Student: The target is the bacterial UPF0102 protein DRQ17_01990: MVHAPYTGGHSDLSPKYRDIGEKTAVDFLLKKGYKILEKNFRFGKLEVDIIALKNDTIVFVEVKRREKSDFGSPEEFVDARKQRRVMKVAKFYMSRNGLFDTHHVRFDVISITGEEILHIEGAYREH

The starting nanobody is: QVQLQESGGGLEQPGGSLRLSCATSGVSVSGLWTGWYRQAPGKQRELVATFRSPSFTKYADFVEGRFTISRDNAKNTVYLQMNGLRPEDTAVYYCHAEYLEEDAEEPDQYWGQGTQVTVSS

Modelled complex:
């Protein structure tokens, strides 16, 4: 029987970085030459799955595990509310750590379906 | 409501060490941006160290590598390890935290009551 899959939204609220999906995403990013700055980063009520660095860009990454591989817009992986929340965390992270003068900001999604990994660089941006 | 309580201050000799603790309650310390400030008599409160994330800690220039800020999530506590103490480190040390509510435009600010550090001679 096929029905609309559970969409727990943006990220698991399960304990910490030990989530298999997030570990998979970290390993994937490391192999692509990223440096991992933060895992399961929190500021108050806001959370970002991974914050990474490559060259002069700080990348805020949302990890999504799916039962089926869906082809669609990046918005189908991270809804507008979650995008605004991640961008808000990014604003504070960059400003309070003095990073705006030396780094660019990018928002990525890593979608994991079974063993398939889809890395969407620049999946969304502030309009 | 976030509450912060410092401990670990006291009297020490130059060159000595102290470890300050900031026990937090009301929220998980992992959701806080924390720091230590100090205030000597007659002076303004000044930043000593911040812990915003494992990758980004900051120290005031006067620390000169002598202090280390850290966070223990299991104990819900932030620490300041102070080595190589000098008479000019004499001050009341305050734990500080920021917490961002989901719909807030700015983080709330929280302060402890302070713990006295005195370095003799």
């Amino acid at each position: 029987m096929v029905h609309a899959p559970y969409t727990g939204g943006h990220s698991d609220l399960s304990p910490k970085y030990r989530d298999i999906g997030e570990k998979t995403a970290v390993d994937f990013l490391l192999k692509k030459g990223y440096k991992i700055l933060e895992k399961n980063f929190r500021f108050g009520k806001l959370e970002v799955d991974i914050i990474a660095l490559k060259n002069d860009t700080i990348v805020f990454v949302e990890v999504k595990r799916r039962e089926k591989s869906d082809f669609g817009s990046p918005e189908e992986f991270v809804d507008a509310r979650k995008q605004r929340r991640v961008m808000k965390v990014a604003k504070f992270y960059m400003s309070r750590n003095g990073l705006f003068d030396t780094h660019h900001v990018r928002f990525d999604v890593i979608s994991i379906t079974g063993e398939e990994i889809l890395h969407i660089e620049g999946a969304y941006r502030e309009h | 409501q976030v509450q912060l309580q410092e401990s670990g201050g006291g009297l020490e000799q130059p060159g000595g060490s102290l470890r300050l603790s900031c026990a937090t309650s009301g929220v998980s310390v992992s959701g806080l941006w924390t720091g230590w400030y100090r205030q000597a008599p007659g002076k303004q409160r000044e930043l000593v160290a911040t812990f915003r994330s494992p990758s980004f800690t900051k120290y005031a220039d006067f620390v000169e590598g002598r202090f280390t800020i850290s966070r223990d999530n299991a104990k819900n506590t932030v620490y300041l390890q102070m080595n190589g103490l000098r008479p000019e480190d004499t001050a009341v040390y305050y734990c500080h935290a920021e917490y961002l509510e989901e719909d807030a435009e700015e983080p709330d600010q929280y302060w402890g009551q302070g713990t006295q550090v005195t370095v003799s001679s």

All structures and binding effects here are inferred by computation, not measured.

What does Ser53Arg/Pro54Ser/Glu102Pro do to the binder?

Tutor: In its CDR2 loop, Ser53 hydrogen-bonds to target Glu38, which Pro54 grazes. In CDR3, Glu102 forms salt bridges with target Arg81 and Arg85. The variant ranks about the same, so the start remains the baseline. Those bonds disappear, but binder Asp103 takes over the Arg81 pairing, perhaps compensating.

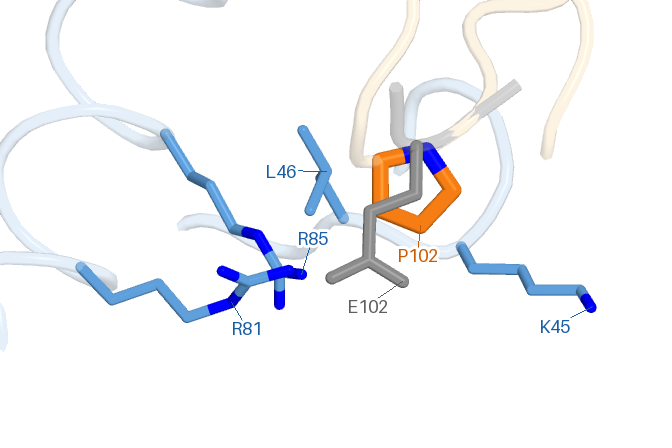
Glu102Pro is shown by target Arg81 and Arg85, with the old side chain gray, the new orange and the target blue. Dashes in these pictures mark polar contacts in a single prediction; a bond that most other predictions lack is treated as absent in the text.

Student: And Trp33Tyr/Ser53Tyr/Glu98Val?

Tutor: Trp33, in CDR1, lies against target Phe41, Phe43, Phe92, Tyr93 and Arg96. Ser53 bonds to target Glu38, and Glu98 pairs with Arg96. This ranks far worse, with no reliable placement on the target. Shrinking the ring while removing polar partners may be too costly.

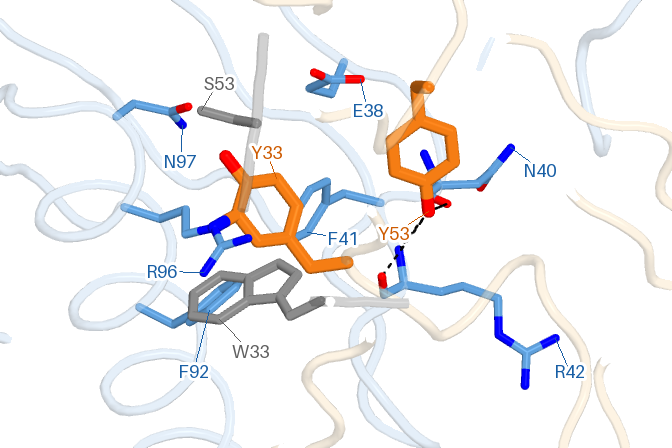
Trp33Tyr/Ser53Tyr appears with target Glu38, Phe41 and Arg96.

Student: What about Trp33Phe/Glu105Leu?

Tutor: Trp33 covers that aromatic patch, while Glu105 only brushes target Phe92. The pair is predicted to improve binding and becomes the baseline. Phe33 keeps all the old partners except Tyr93, and Leu105 stays peripheral. A smaller nonpolar ring apparently suffices, though the contacts don't explain the gain.

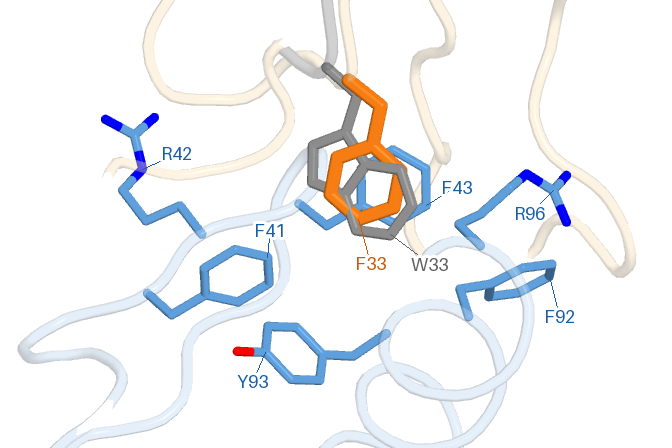
Trp33Phe is drawn among target Phe41, Phe43, Phe92 and Arg96.

Student: How does Ser28Ile/Arg52Gly/Phe56Leu fare?

Tutor: Ser28 grazes target Arg42, Arg52 bonds to the backbone of target Arg96, and Phe56 rests on target Tyr93, Asn97 and Leu99. The variant is expected to reduce affinity. Ile28 and Gly52 make no lasting contact, Leu56 moves toward target Phe41 and Phe92, and binder Phe33 loses Phe41. Removing the side chain at 52 may unsettle nearby packing.

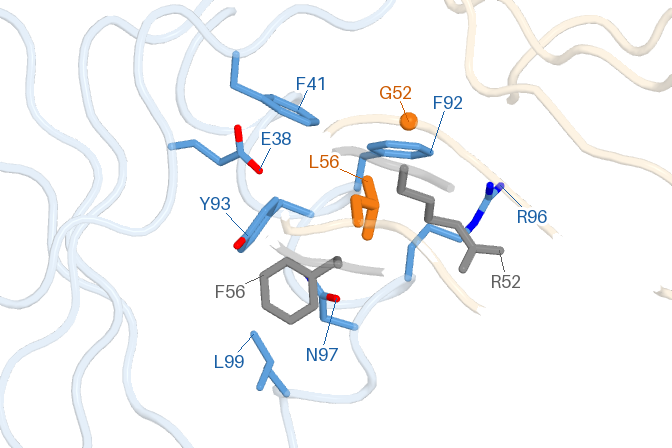
Arg52Gly/Phe56Leu is shown with target Phe41, Arg96 and Asn97.

Student: And Ser30Arg/Leu100Ile/Glu101Tyr?

Tutor: Ser30 hydrogen-bonds to target Arg42. Leu100 sits against target Phe43, Phe92 and Lys88, and Glu101 skims that lysine. This ranks better, and all three substitutions carry forward. Ile100 keeps both phenylalanines, suitable partners for a branched hydrocarbon, while Tyr101 stays marginal. Arg30 puts a like charge near target Arg42, so the contacts offer no clear reason for the improvement.

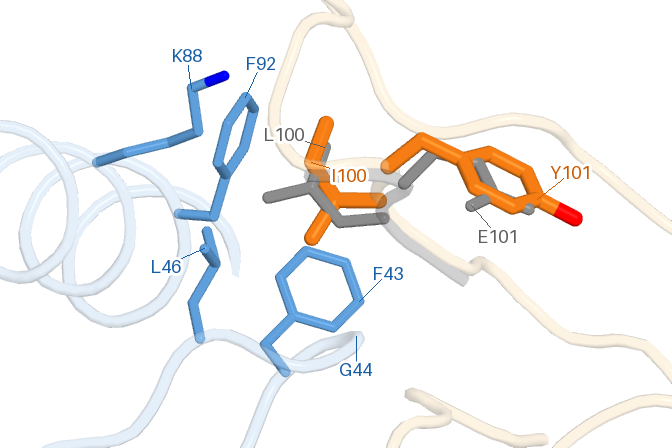
Leu100Ile/Glu101Tyr appears beside target Phe43, Lys88 and Phe92.

Student: What happens with Gly31Met/Phe56Asn/Glu102Asp?

Tutor: Gly31 shares a backbone hydrogen bond with target Gly44, Phe56 covers the target's Tyr93 region, and Glu102 bridges target Arg81 and Arg85. The variant is predicted to bind far more weakly. No dependable complex emerges, and the three effects can't be separated.

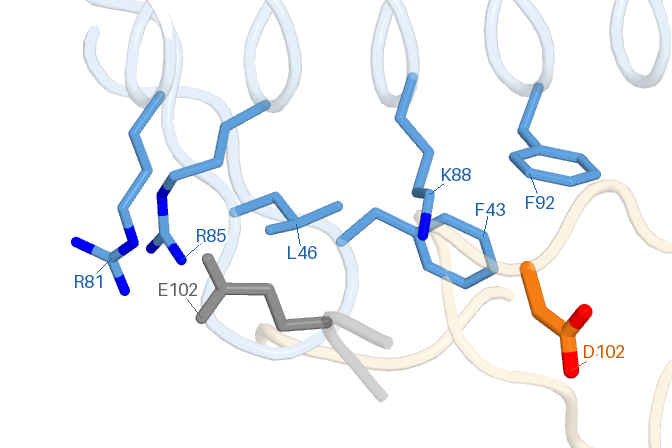
Glu102Asp is overlaid on the baseline pose near target Arg81 and Arg85.

Student: And Gly31Met/Glu102Asp/Leu105Glu?

Tutor: Gly31 and Glu102 hold those same contacts, and Leu105 lightly touches target Lys91 and Phe92. This also ranks far worse, without a credible pose. Aspartate keeps glutamate's charge but is one carbon shorter, so it may reach the target's arginines poorly.

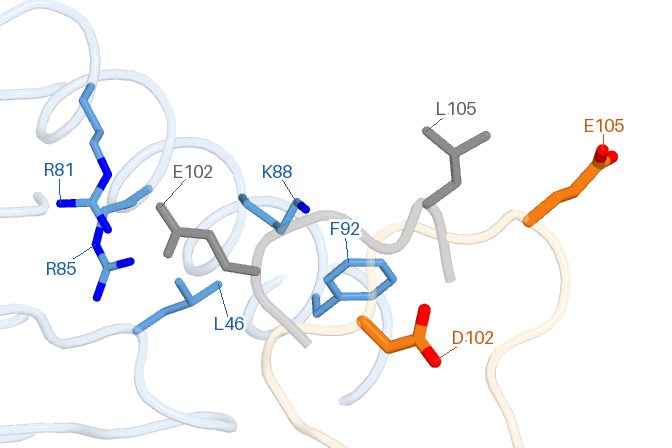
Glu102Asp/Leu105Glu is laid onto the baseline pose by target Arg85, Lys88 and Phe92.

Student: What about Arg30Phe/Gly31Tyr?

Tutor: Arg30 sits near target Arg42, and Gly31 bonds to target Gly44. The pair is predicted to impair binding severely, leaving the placement uncertain. Two adjacent rings might crowd this close backbone approach.

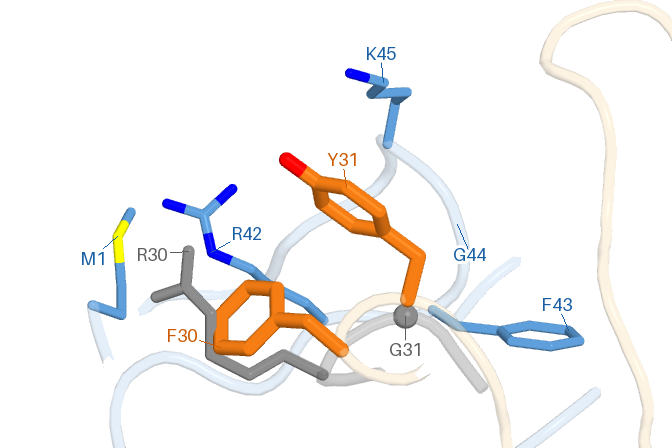
Arg30Phe/Gly31Tyr is drawn with target Arg42, Phe43 and Gly44.

Student: How about Gly31Met/Ser55Ala/Glu102Asp?

Tutor: Alongside Gly31's backbone bond and Glu102's salt bridges, this involves Ser55, which hydrogen-bonds to target Leu37 and Glu38. It ranks far worse, with no trustworthy pose. Losing the hydroxyl could contribute, but the other two substitutions have already appeared in poorly ranked variants.

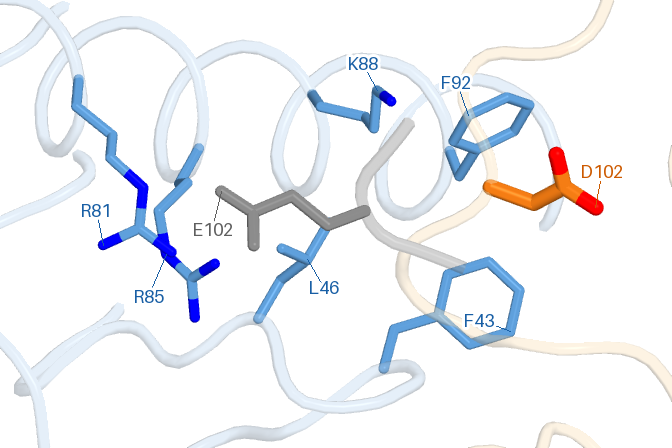
Glu102Asp is superimposed on the baseline pose beside target Leu46, Arg81 and Arg85.

Student: And Gly31Ala/Ser55Ala/Ile100Leu?

Tutor: Gly31 and Ser55 make the bonds just described, and Ile100 lies on target Phe43 and Phe92. The variant is expected to reduce affinity greatly, and its pose is unresolved. Leucine served at 100 earlier, so the alanines seem likelier causes.

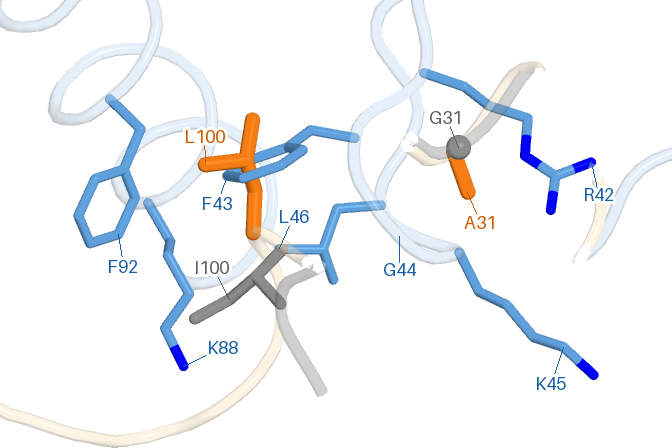
Gly31Ala/Ile100Leu is overlaid on the baseline pose with target Phe43, Gly44 and Phe92.

Student: What does Phe56Asn/Glu102Asp do?

Tutor: Phe56 contacts target Tyr93, Asn97 and Leu99, while Glu102 engages the two target arginines. The pair is predicted to diminish binding sharply, with no convincing complex. Suspicion of Glu102Asp grows, although it has not appeared alone.

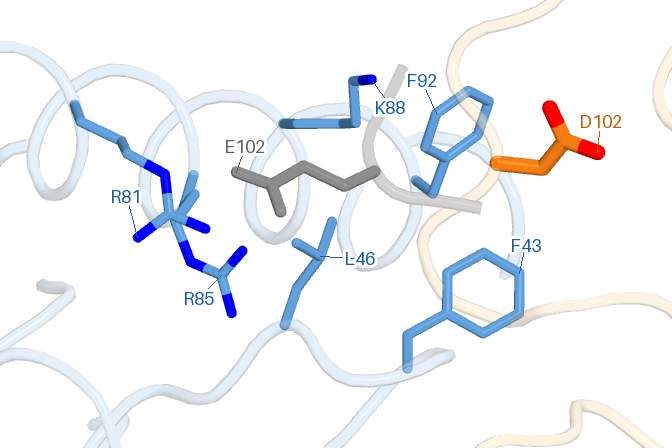
Glu102Asp is placed on the baseline pose among target Arg81, Arg85 and Lys88.

Student: And Ser28Gly/Phe33Leu/Ile100Val?

Tutor: Ser28 skims target Arg42. Phe33 and Ile100 share target Phe43 and Phe92, with Phe33 also reaching Phe41 and Arg96. This ranks far worse. The binder shifts, Gly28 has no stable contact, and Leu33 and Val100 retain only target Phe43. The smaller side chains probably cover too little of the aromatic patch.

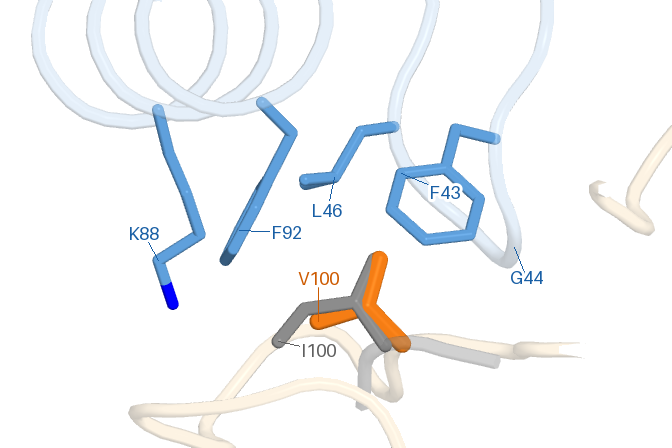
Ile100Val is shown beside target Phe43 and Phe92.

Student: What about Gly31Met/Arg52Leu/Phe56Asn?

Tutor: Gly31 and Arg52 bond to the target backbone at Gly44 and Arg96 respectively, and Phe56 leans on target Tyr93, Asn97 and Leu99. The variant is predicted to bind more tightly and becomes the baseline. Met31 keeps the backbone bond and adds packing against target Arg42 and Gly44. Leu52 meets target Phe41 and Arg96, and Asn56 hydrogen-bonds to target Glu38 and Asn97, though binder Phe33 loses target Phe92.

Leucine may help by replacing a positive charge beside target Arg96 with nonpolar packing. Met31 and Asn56 previously always came with Asp102, so either aspartate caused those setbacks or they need Leu52 alongside them.

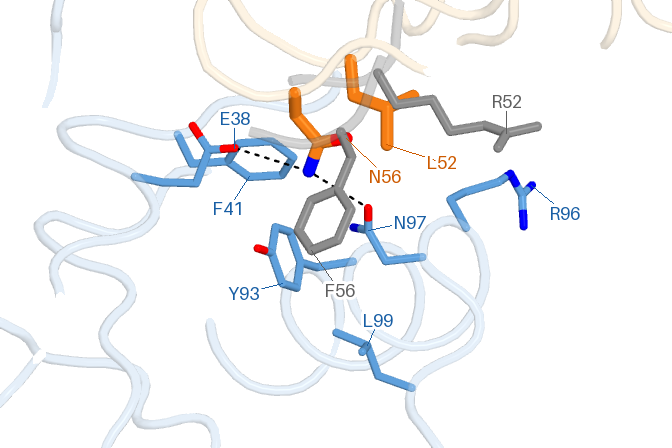
Arg52Leu/Phe56Asn appears with target Glu38, Phe41, Arg96 and Asn97.

Student: How does Phe33Leu/Asn56Phe fare?

Tutor: Phe33 rests on target Phe41, Phe43 and Arg96, and Asn56 bonds to target Glu38 and Asn97. The pair ranks far worse and cannot be placed reliably. Earlier baselines carried Phe56, so losing the ring at 33 is the likelier problem.

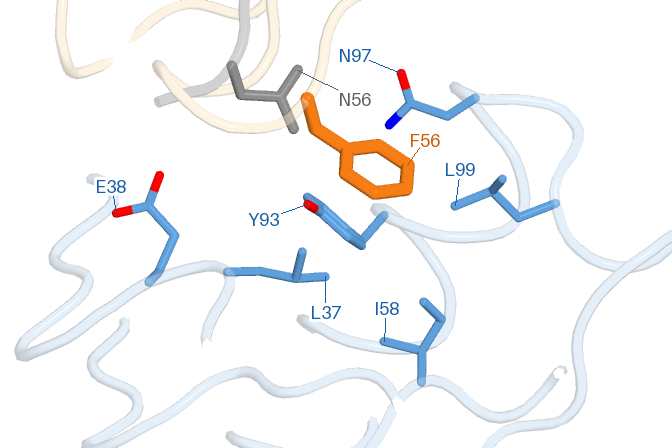
Asn56Phe is drawn near target Glu38, Tyr93 and Asn97.

Student: And Met31Trp/Phe33Trp/Tyr99Asn?

Tutor: Met31 and Tyr99 both contact target Gly44, and Phe33 occupies the aromatic patch. This is predicted to impair binding greatly, with no settled pose. The start accommodated Trp33, which points toward excess bulk at 31 or lost packing at 99.

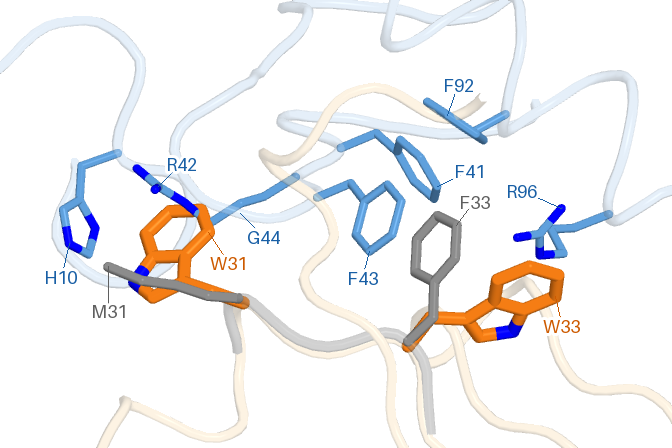
Met31Trp/Phe33Trp is laid onto the baseline pose by target Phe41, Arg42 and Gly44.

Student: What happens with Ser53Pro/Leu105Met/Pro107Gln?

Tutor: Ser53 bonds to target Glu38, Leu105 grazes target Lys91 and Phe92, and Pro107 nestles against target Phe43 and Phe92. The variant ranks far worse, its placement unclear. Proline cannot supply serine's hydrogen bond, and polar glutamine may suit the rings poorly.

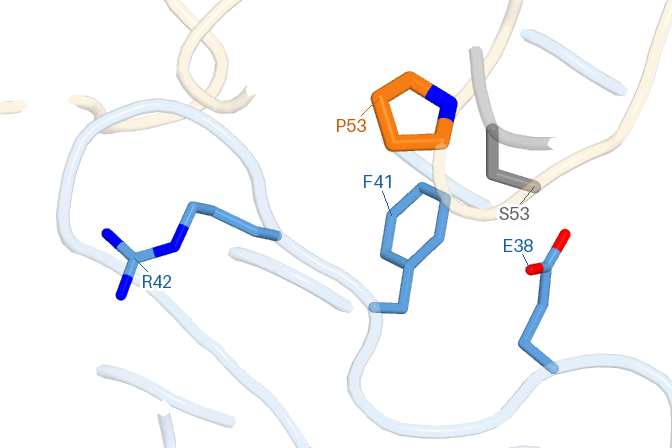
Ser53Pro is overlaid on the baseline pose near target Glu38 and Phe41.

Student: And Ser53Lys/Tyr99Trp/Glu102Thr?

Tutor: The old residues engage target Glu38, Gly44 and the Arg81 and Arg85 pair, respectively. This is expected to reduce affinity sharply, and no reliable complex forms. Added bulk and lost salt bridges may both matter, although Arg53 and Pro102 were tolerated when binder Asp103 supplied a replacement bridge.

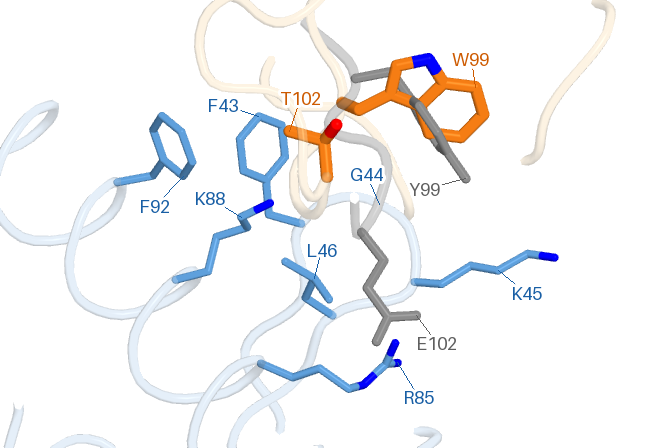
Tyr99Trp/Glu102Thr is superimposed on the baseline pose with target Gly44, Leu46 and Arg85.

Student: Which design ranks best overall?

Tutor: It carries Ser30Arg/Gly31Met/Trp33Phe/Arg52Leu/Phe56Asn/Leu100Ile/Glu101Tyr/Glu105Leu and ranks far better than the start, with a confidently predicted interface. Its sequence is: QVQLQESGGGLEQPGGSLRLSCATSGVSVRMLFTGWYRQAPGKQRELVATFLSPSNTKYADFVEGRFTISRDNAKNTVYLQMNGLRPEDTAVYYCHAEYIYEDALEPDQYWGQGTQVTVSS

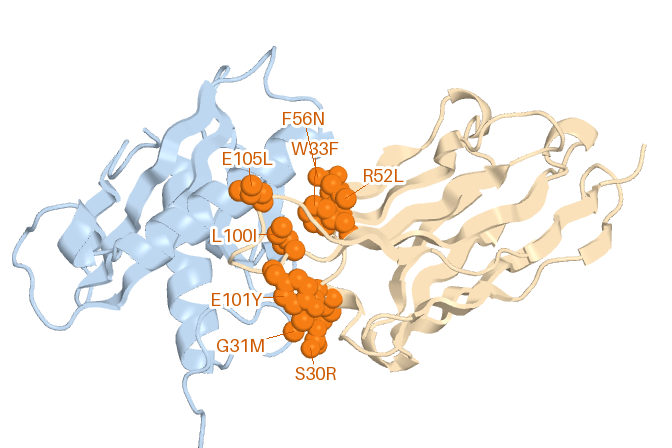
The whole complex shows the target in pale blue and the binder in pale orange, with side chains that differ from the start as orange spheres.

Student: So what does this target want from a binder?

Tutor: The predictions favor nonpolar cover for target Phe41, Phe43 and Phe92: an aromatic ring at binder position 33, leucine at 52, isoleucine or leucine at 100, and proline at 107. Around that core, they favor binder glutamates at 98, facing target Arg96, and at 102, facing target Arg81 and Arg85. Small polar side chains at 53 and 56 suit target Glu38, with Asn56 also reaching target Asn97. Flexible methionine at 31 can add packing while preserving the backbone bond to target Gly44.

They disfavor variants that shorten Glu102 to aspartate, shrink the core to Leu33 or Val100, put a large ring at 31, or strip Ser55 of its hydroxyl. Since every variant combines substitutions, each of these preferences is an inference and may depend on the neighboring residues.